# Side-chain swaps in a nanobody against a Diabrotica protein

The starting design was a 124-residue nanobody modelled against a largely helical surface of alpha-tocopherol transfer protein-like isoform X3 from Diabrotica. Every structure and binding outcome here was computed, not measured.

Target: MILPYNFTADEVISVGRTSRTNVEAVKSSLKICNESYVPKELPDELIVEFLLACENDVEFAKTTISVHYRLKKEEPLLFDNYSGINPEIKELFDIWSISTLPTRTKENYSIHYFRLESSDLKKFNSITVLRSALMVVDITLNNNPPDGFIVIVDLNLAGLRHLTKLKYDLIKKFFCFIQEALPMRLKAIHVLNNNFIVTQFFNLIKTFVKNEVFERVSIR

Starting design: QVQLQESGGGLEQAGDSLRLSCAASGLPISRYDMGWFRQAPGKEREFVAYIFQSSGATYYTNSVKGRFTISRDNAKNTVYLQMNSLKPEDTAVYYCARPSDARRPRLLGGYDYWGQGTQVTVSS

This is the structural model for those sequences.
């Protein structure tokens, strides 16, 4: 389900961030795409977001769109069914907080804060945590697109048992999606309150994460 | 020390096939997107092909689509360029490269490591 947009493609084009020519080139490629999982039409606003994420490289944006929809087809448990607040999300929010800062950086980056508020394992669900991050992406995409996004995460209350509950195959697909398929650019990840568990988590995911994304990680 | 070494170039007839290899040392290619470029005599270096690290998706310049295939073997730490239906216009020095900024595959300044190149010559 796509949330309503709070901006128009023409607003982004009018300030020179992309062009109508680029948007129409992407639209034409969608109409002739042979891959059944790629929609024949997308909203102009979403096309603009892919173009911005790909720095207006039209051919690269076309490839990114294809990967985006292929991953959504391959793993609907993780990437589809963003229906509003459901019981699993409500229960997770007892122990997992999400905030988007009201002011973007001077570079026009949006800032998103995630924190584990409790060590209670009964309410911890790694799939639902990943889905909550994707919900934040979707909400951000409904607004005038930022030039990138910054993640701040605090896992100080995570323990070894949290590591054993991780779904590593889904985490791998999640990182493939955020690295190669998002219509937004990740600029930095700031991990607060570094501890042994945080270090072990990053060691486990290191093989999935591109080096240039990993270099954007700051652990304090 | 990071090194990229291309090999497999040579003299071919139009219509022939050739496979280039790019062996990496000092870095695991499994953690990077990888690209191929070429430079014809008297011309600037130009983008040829790109492979994404995680998805394995590929992207090509229009003049080689359907004829060239980029691939990799992470166990051998090697990237390949399979070149089919060669044309005299494909004559160039071919370089493999590692991007520093994966969202700019066509931009030369978005690559921080380059190989020494391997010559491909296609006669008519």
């Amino acid at each position: 389900m796509i949330l309503p947009y709070n901006f128009t493609a023409d607003e982004v084009i009018s300030v020179g961030r992309t062009s109508r020519t680029n948007v129409e080139a992407v639209k034409s490629s969608l109409k002739i795409c042979n891959e059944s999982y790629v929609p024949k039409e997308l909203p102009d606003e979403l096309i603009v977001e892919f173009l911005l994420a790909c720095e207006n490289d039209v051919e690269f944006a076309k490839t990114t769109i294809s990967v985006h929809y292929r991953l959504k087809k391959e793993e609907p448990l993780l990437f589809d069914n963003y229906s509003g607040i459901n019981p699993e999300i409500k229960e997770l929010f007892d122990i997992w907080s999400i905030s988007t800062l009201p002011t973007r950086t001077k570079e026009n980056y949006s800032i998103h804060y995630f924190r584990l508020e409790s060590s209670d394992l009964k309410k911890f669900n790694s799939i639902t945590v990943l889905r909550s991050a994707l919900m934040v992406v979707d909400i951000t995409l409904n607004n005038n697109p930022p030039d990138g996004f910054i993640v701040i995460v605090d896992l100080n209350l995570a323990g070894l048992r949290h590591l054993t509950k991780l779904k590593y195959d889904l985490i791998k697909k999640f990182f493939c999606f955020i690295q190669e398929a998002l219509p937004m650019r990740l600029k930095a990840i700031h991990v607060l309150n570094n501890n042994f568990i945080v270090t072990q988590f990053f060691n486990l995911i290191k093989t999935f994460v591109k080096n240039e994304v990993f270099e954007r990680v700051s652990i304090r | 020390q990071v090194q990229l070494q291309e090999s497999g170039g040579g003299l071919e007839q139009a219509g022939d096939s050739l496979r280039l290899s790019c062996a990496a040392s000092g870095l695991p290619i499994s953690r990077y997107d990888m690209g191929w470029f070429r430079q014809a005599p008297g011309k600037e270096r130009e983008f040829v092909a790109y492979i994404f690290q995680s998805s394995g998706a590929t992207y090509y310049t229009n003049s080689v689509k359907g004829r060239f295939t980029i691939s990799r073997d992470n166990a051998k730490n090697t990237v390949y360029l399979q070149m089919n239906s060669l044309k005299p216009e494909d004559t160039a020095v071919y370089y493999c490269a590692r991007p520093s900024d994966a969202r700019r595959p066509r931009l030369l300044g978005g690559y921080d490591y380059w190989g020494q190149g391997t010559q491909v010559t296609v006669s008519s």

Numbering is sequential along each chain, and residues belong to the binder unless assigned to the target.

In CDR1, Arg31 and Tyr32 lay against target Asn211, and Asp33 paired with target Lys210. In CDR2, Phe52 rested on target Phe60, Thr63 and Glu180, while Gln53, Ser54 and Ser55 hydrogen-bonded to that glutamate. In CDR3, Asp101 and Arg104 formed salt bridges with target Arg185 and Glu55, respectively. Framework Lys65 paired with target Glu59.

## Phe52Tyr/Asp101Ser/Arg103Gln/Pro105Arg

This variant was compared with the starting design, the first incumbent, and its predicted binding was far worse. No reliable pose emerged. Phe52, Arg103 and Pro105 had all leaned on target Phe60, and Asp101 had paired with target Arg185, so no single swap could be blamed.

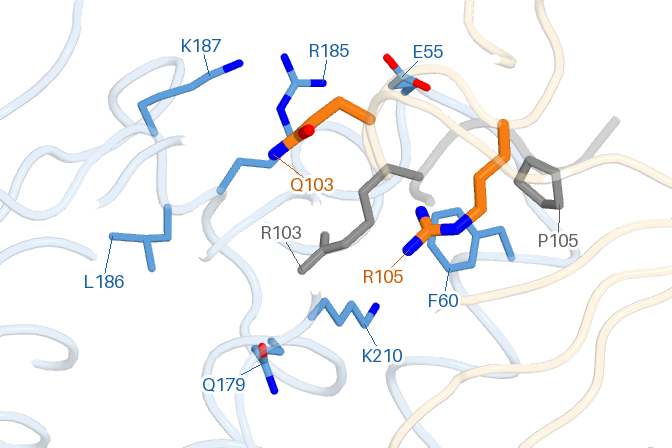
Arg103Gln/Pro105Arg near target Glu55, Phe60 and Arg185, with old side chains gray, new ones orange and target residues blue. Only one of the repeated predictions is pictured each time, with dashes for its possible hydrogen bonds; a bond that most other predictions lack is treated as absent in the text.

## Tyr50Gly/Ser55Gly/Pro105Gly/Arg106Ser

These swaps gave a far looser predicted binder than the incumbent, with no settled placement. They removed the Ser55 hydroxyl that bonded to target Glu180 and the Pro105 ring that met target Phe60. The glycines may also have made the loops too flexible.

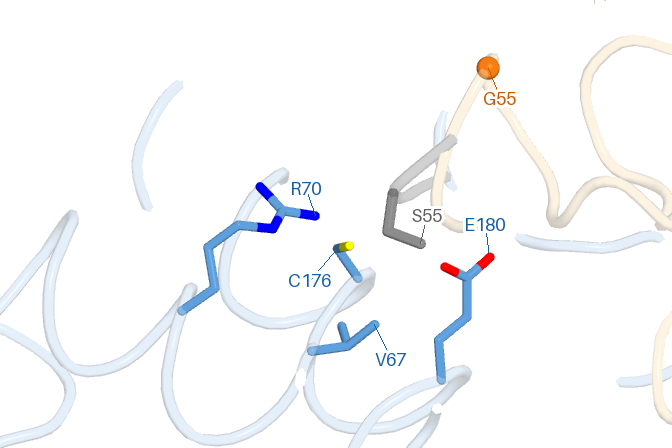
Ser55Gly laid onto the earlier pose, near target Arg70 and Glu180.

## Tyr50Ile/Ser55Leu/Tyr59Leu/Ala102Thr

Introducing this set sharply lowered predicted affinity and left the pose uncertain. Leucine could not reproduce the side-chain hydrogen bond from Ser55 to target Glu180, a plausible cost, though the other swaps obscured its share.

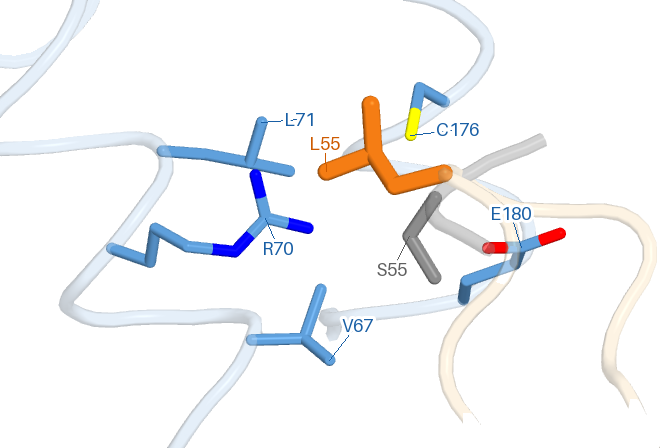
Ser55Leu laid onto the earlier pose, near target Val67, Leu71 and Glu180.

## Tyr59Arg

For Tyr59Arg, binding was expected to be far weaker than the incumbent's. Tyrosine had rested against target Glu59, so a positive charge might have seemed suitable, yet no dependable pose resulted. A nearby opposite charge was apparently not enough.

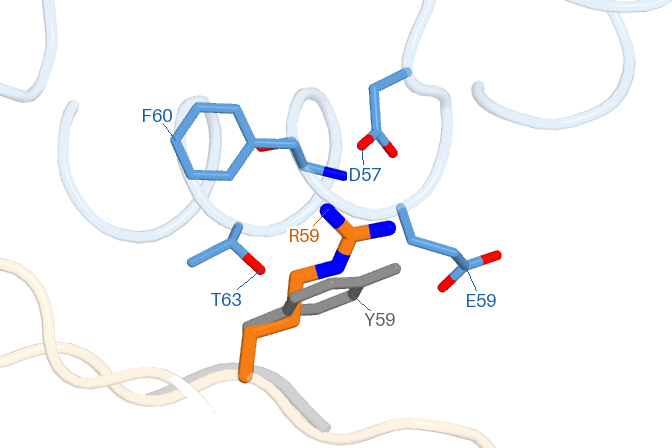
Tyr59Arg laid onto the earlier pose, near target Asp57, Glu59 and Phe60.

## Ala57Ile/Arg103Glu

When introduced together, these swaps severely impaired modelled binding and left the placement unresolved. Ala57 had only grazed target Thr63 and Val67, where isoleucine may have been too bulky. Arg103 had bonded to the backbone of target Ala53 and lain against target Phe60 and Arg185. Either swap could have been responsible.

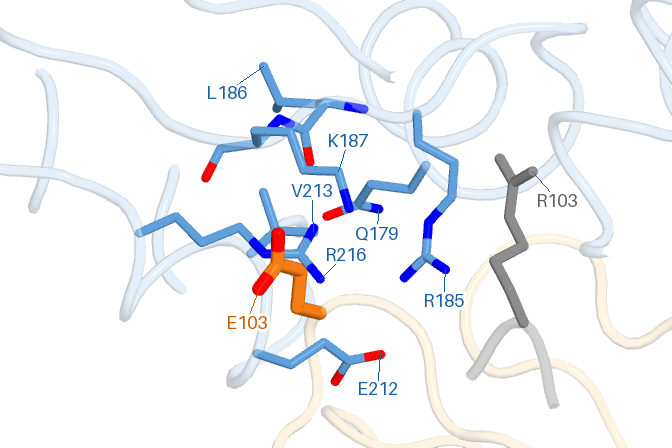
Arg103Glu laid onto the earlier pose, near target Arg185, Lys187 and Arg216.

## Tyr32Leu/Asp101Glu/Arg103Lys/Arg106Glu

Compared with the incumbent, this combination was predicted to reduce affinity. Leu32 and Lys103 only brushed the target, Glu101 lacked the salt bridge to target Arg185, and Glu106 put negative charge beside target Asp57. Arg104 also lost its pairing with target Glu55. New contacts, including a bridge from Arg98 to target Glu215, evidently did not compensate.

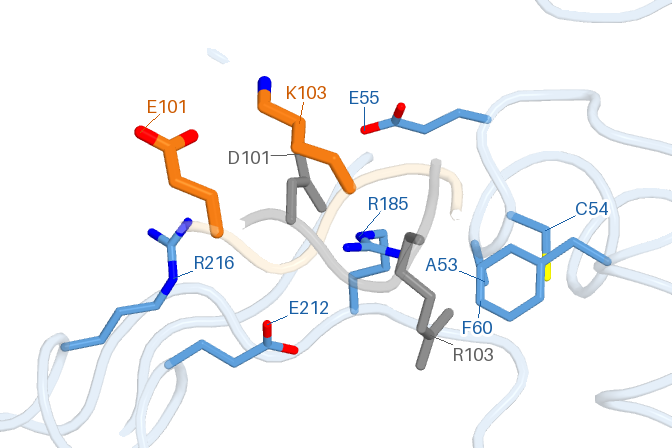
Asp101Glu/Arg103Lys near target Glu55, Phe60, Arg185 and Glu212.

## Tyr50Leu

Tyr50Leu was assessed against the incumbent, and its predicted binding was far worse, with no trustworthy pose. Tyr50 had made no steady target contact, so contacts did not explain the loss. Its ring may have supported the binding loops.

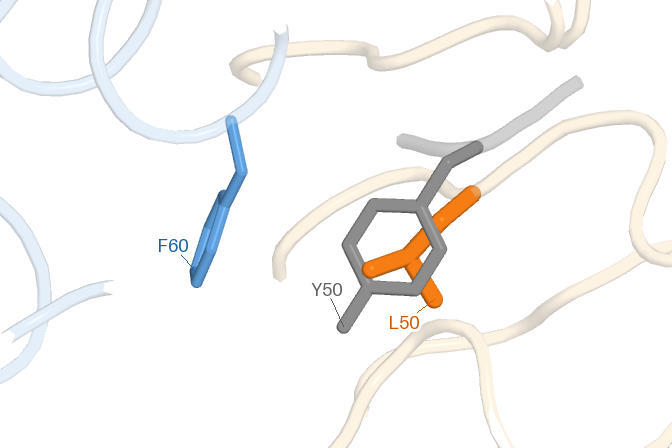
Tyr50Leu shown with target Phe60.

## Phe52Ser/Gln53His/Pro105Val/Arg106Lys

With these swaps, the nanobody was predicted to bind far more loosely than the incumbent. Its position could not be established. Replacing both Phe52 and Pro105 may have stripped nonpolar cover from target Phe60, although neither change was isolated.

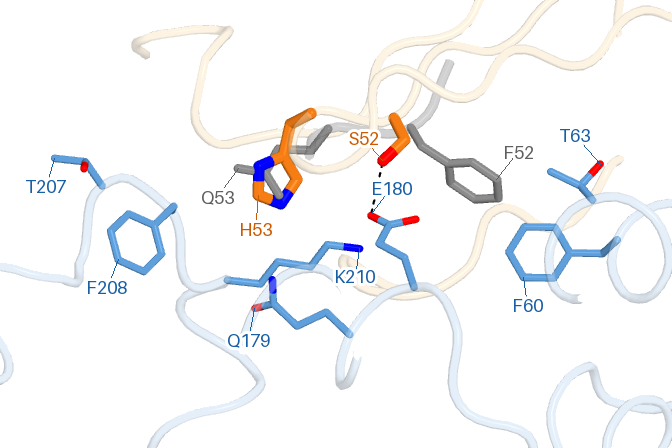
Phe52Ser/Gln53His near target Phe60, Glu180 and Lys210.

## Arg31Gly/Asp101Glu

Introducing this pair greatly lowered computed affinity and gave no reliable pose. Glycine could in principle keep the backbone bond from Arg31 to target Asn211, but offered no side chain to pack there. The longer Glu101 may again have fitted target Arg185 poorly.

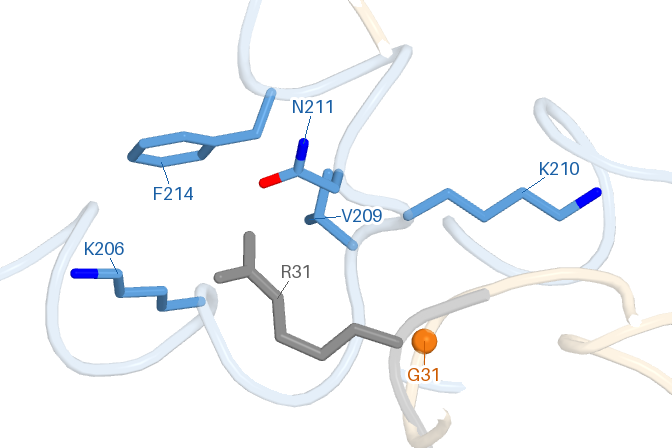
Arg31Gly laid onto the earlier pose, near target Lys206 and Asn211.

## Phe52Asn/Ala102Asn

For this variant, expected binding was far weaker than the incumbent's, and the pose was uncertain. A small polar amide was probably a poor substitute for the Phe52 ring against target Phe60. Asn102 also added bulk where alanine had skimmed target Phe60, Lys210 and Glu212.

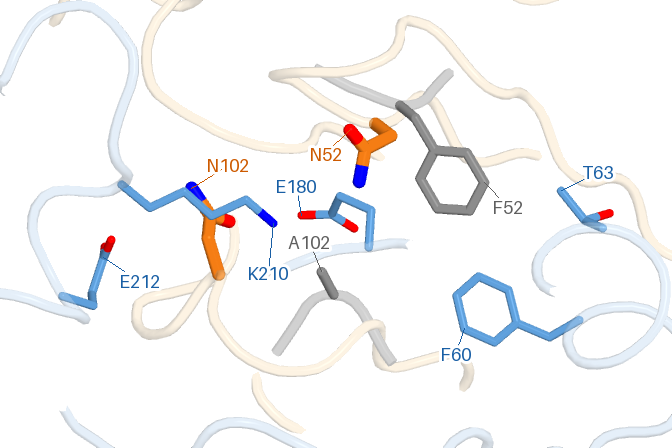
Phe52Asn/Ala102Asn near target Phe60, Thr63 and Glu212.

## Gln53Met/Leu108Pro

When introduced into the binder, this pair greatly improved predicted binding, and the variant became the incumbent. Met53 kept the backbone bond to target Glu180 and extended its packing from target Lys210 to Phe208 and Val209. A flexible nonpolar chain plausibly suited that patch. Position 108 had no steady contact before or after, but proline may have helped by shaping CDR3.

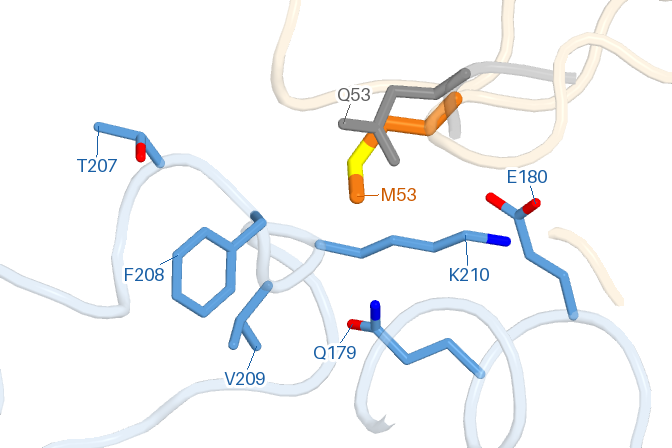
Gln53Met near target Glu180, Phe208, Val209 and Lys210.

## Tyr59Lys/Arg104Lys

Relative to the new incumbent, these swaps were predicted to reduce affinity sharply. Lys104 preserved the bridge to target Glu55. Lys59 gave up tyrosine's packing on target Phe60 and paired with target Glu59, while Lys65 lost that same partner. The new bridge thus seemed merely to replace an old one.

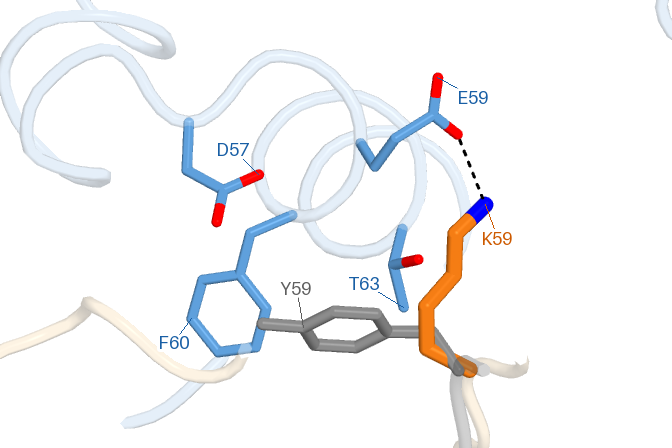
Tyr59Lys near target Glu59 and Phe60.

## Arg31Asn/Pro105Ile

This variant was weighed against the incumbent, and its modelled binding was far worse. Asn31 kept bonds to the target backbone but lost arginine's packing and additional hydrogen bond with target Asn211. Ile105 still met target Phe60, yet neighbouring Arg104 lost its bridge to target Glu55, perhaps because proline had held the loop in shape.

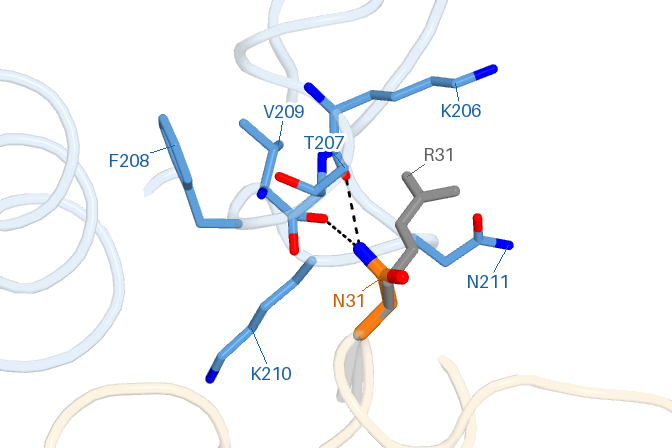
Arg31Asn near target Lys206, Val209 and Asn211.

## Arg103Glu

Evaluated alone, Arg103Glu gave about as tight a predicted binder as the incumbent and was not kept. Arginine had paired with target Glu55 while sitting near the like charge of target Lys187. Glutamate reversed both relationships, apparently an even trade. The earlier Ala57Ile/Arg103Glu loss may therefore have reflected Ile57 or the different background.

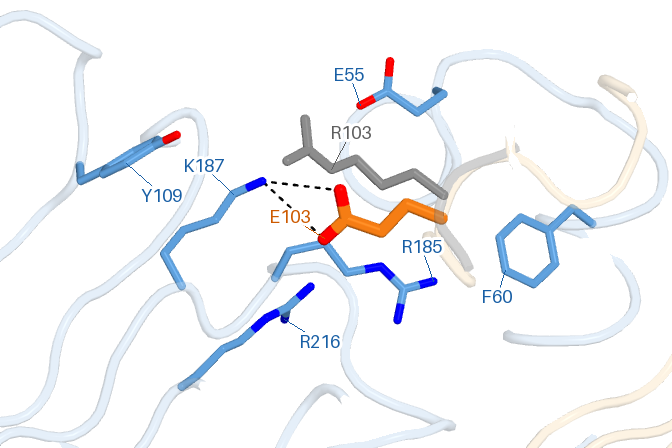
Arg103Glu near target Glu55, Arg185 and Lys187.

## Ser55Val

Introducing Ser55Val lowered predicted affinity. Valine retained the backbone bonds to target Arg70 and Glu180 and gained contact with target Val67 and Leu71, but lacked the hydroxyl that had bonded to the glutamate. That bond seemed worth more than the extra nonpolar contact.

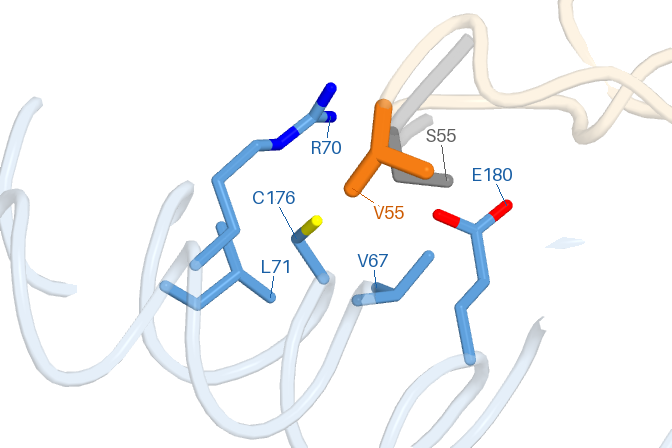
Ser55Val near target Val67, Leu71 and Glu180.

## Ala102Ser

For Ala102Ser, binding was expected to be stronger than the incumbent's, and the swap was carried forward. Alanine had made only glancing contacts, whereas serine hydrogen-bonded to target Glu212 through both backbone and side chain. A hydroxyl probably suited this spot by adding a donor with little bulk.

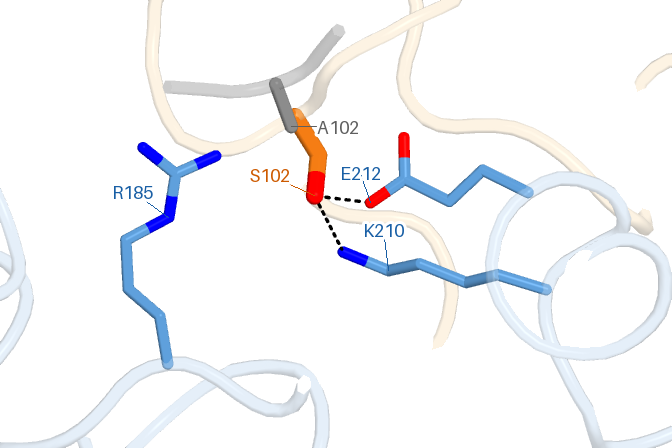
Ala102Ser near target Arg185, Lys210 and Glu212.

## Gly56Leu/Tyr59Leu/Pro99Ser/Leu107Lys

When added to the incumbent, these swaps improved predicted binding and were kept. Leu59 still lay against target Glu59 and Phe60, without tyrosine's hydrogen bond to target Asp57. Ser99 grazed target Glu212, while positions 56 and 107 made no steady contact. Asp101 lost its bridge to target Arg185, but like-charge encounters also disappeared between Asp101 and target Glu55 and between Arg103 and target Arg185. These mixed changes did not clearly explain the gain.

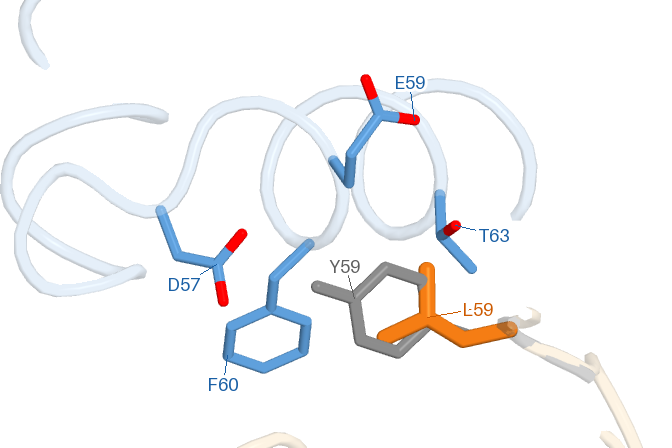
Tyr59Leu near target Asp57, Glu59 and Phe60.

## The final design and what the predictions favored

The last incumbent, Gln53Met/Gly56Leu/Tyr59Leu/Pro99Ser/Ala102Ser/Leu107Lys/Leu108Pro, was the best overall. It had a confidently modelled interface and far better predicted binding than the start.

Final design: QVQLQESGGGLEQAGDSLRLSCAASGLPISRYDMGWFRQAPGKEREFVAYIFMSSLATLYTNSVKGRFTISRDNAKNTVYLQMNSLKPEDTAVYYCARSSDSRRPRKPGGYDYWGQGTQVTVSS

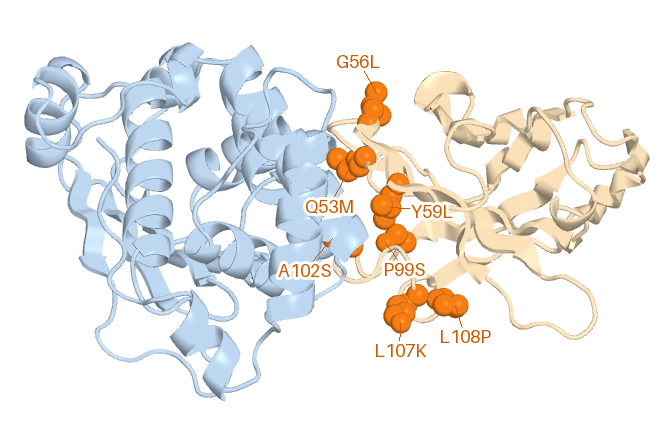
The final complex, with the target pale blue, the binder pale orange and side chains changed from the start as orange spheres.

The predictions favored small hydroxyl side chains facing the target's glutamates: Ser55 at target Glu180 and Ser102 at target Glu212, each supported by a single swap. They also favored nonpolar packing, with Met53 against target Phe208 and Val209, and Phe52, Leu59 and Pro105 around target Phe60, though that evidence came from combined swaps. Arg31 and Tyr32 held target Asn211, while Lys65, Arg104 and Arg106 supplied positive partners for target Glu59, Glu55 and Asp57. Position 103 tolerated either charge in the Gln53Met/Leu108Pro background.

The predictions argued against positive charge at position 59, aliphatic side chains at 55, and replacing the Tyr50 ring, despite its lack of steady target contact. Every variant that altered Arg31, Phe52, Asp101 or Pro105 also fared worse, always alongside other swaps, so the predictions favored leaving those residues in place.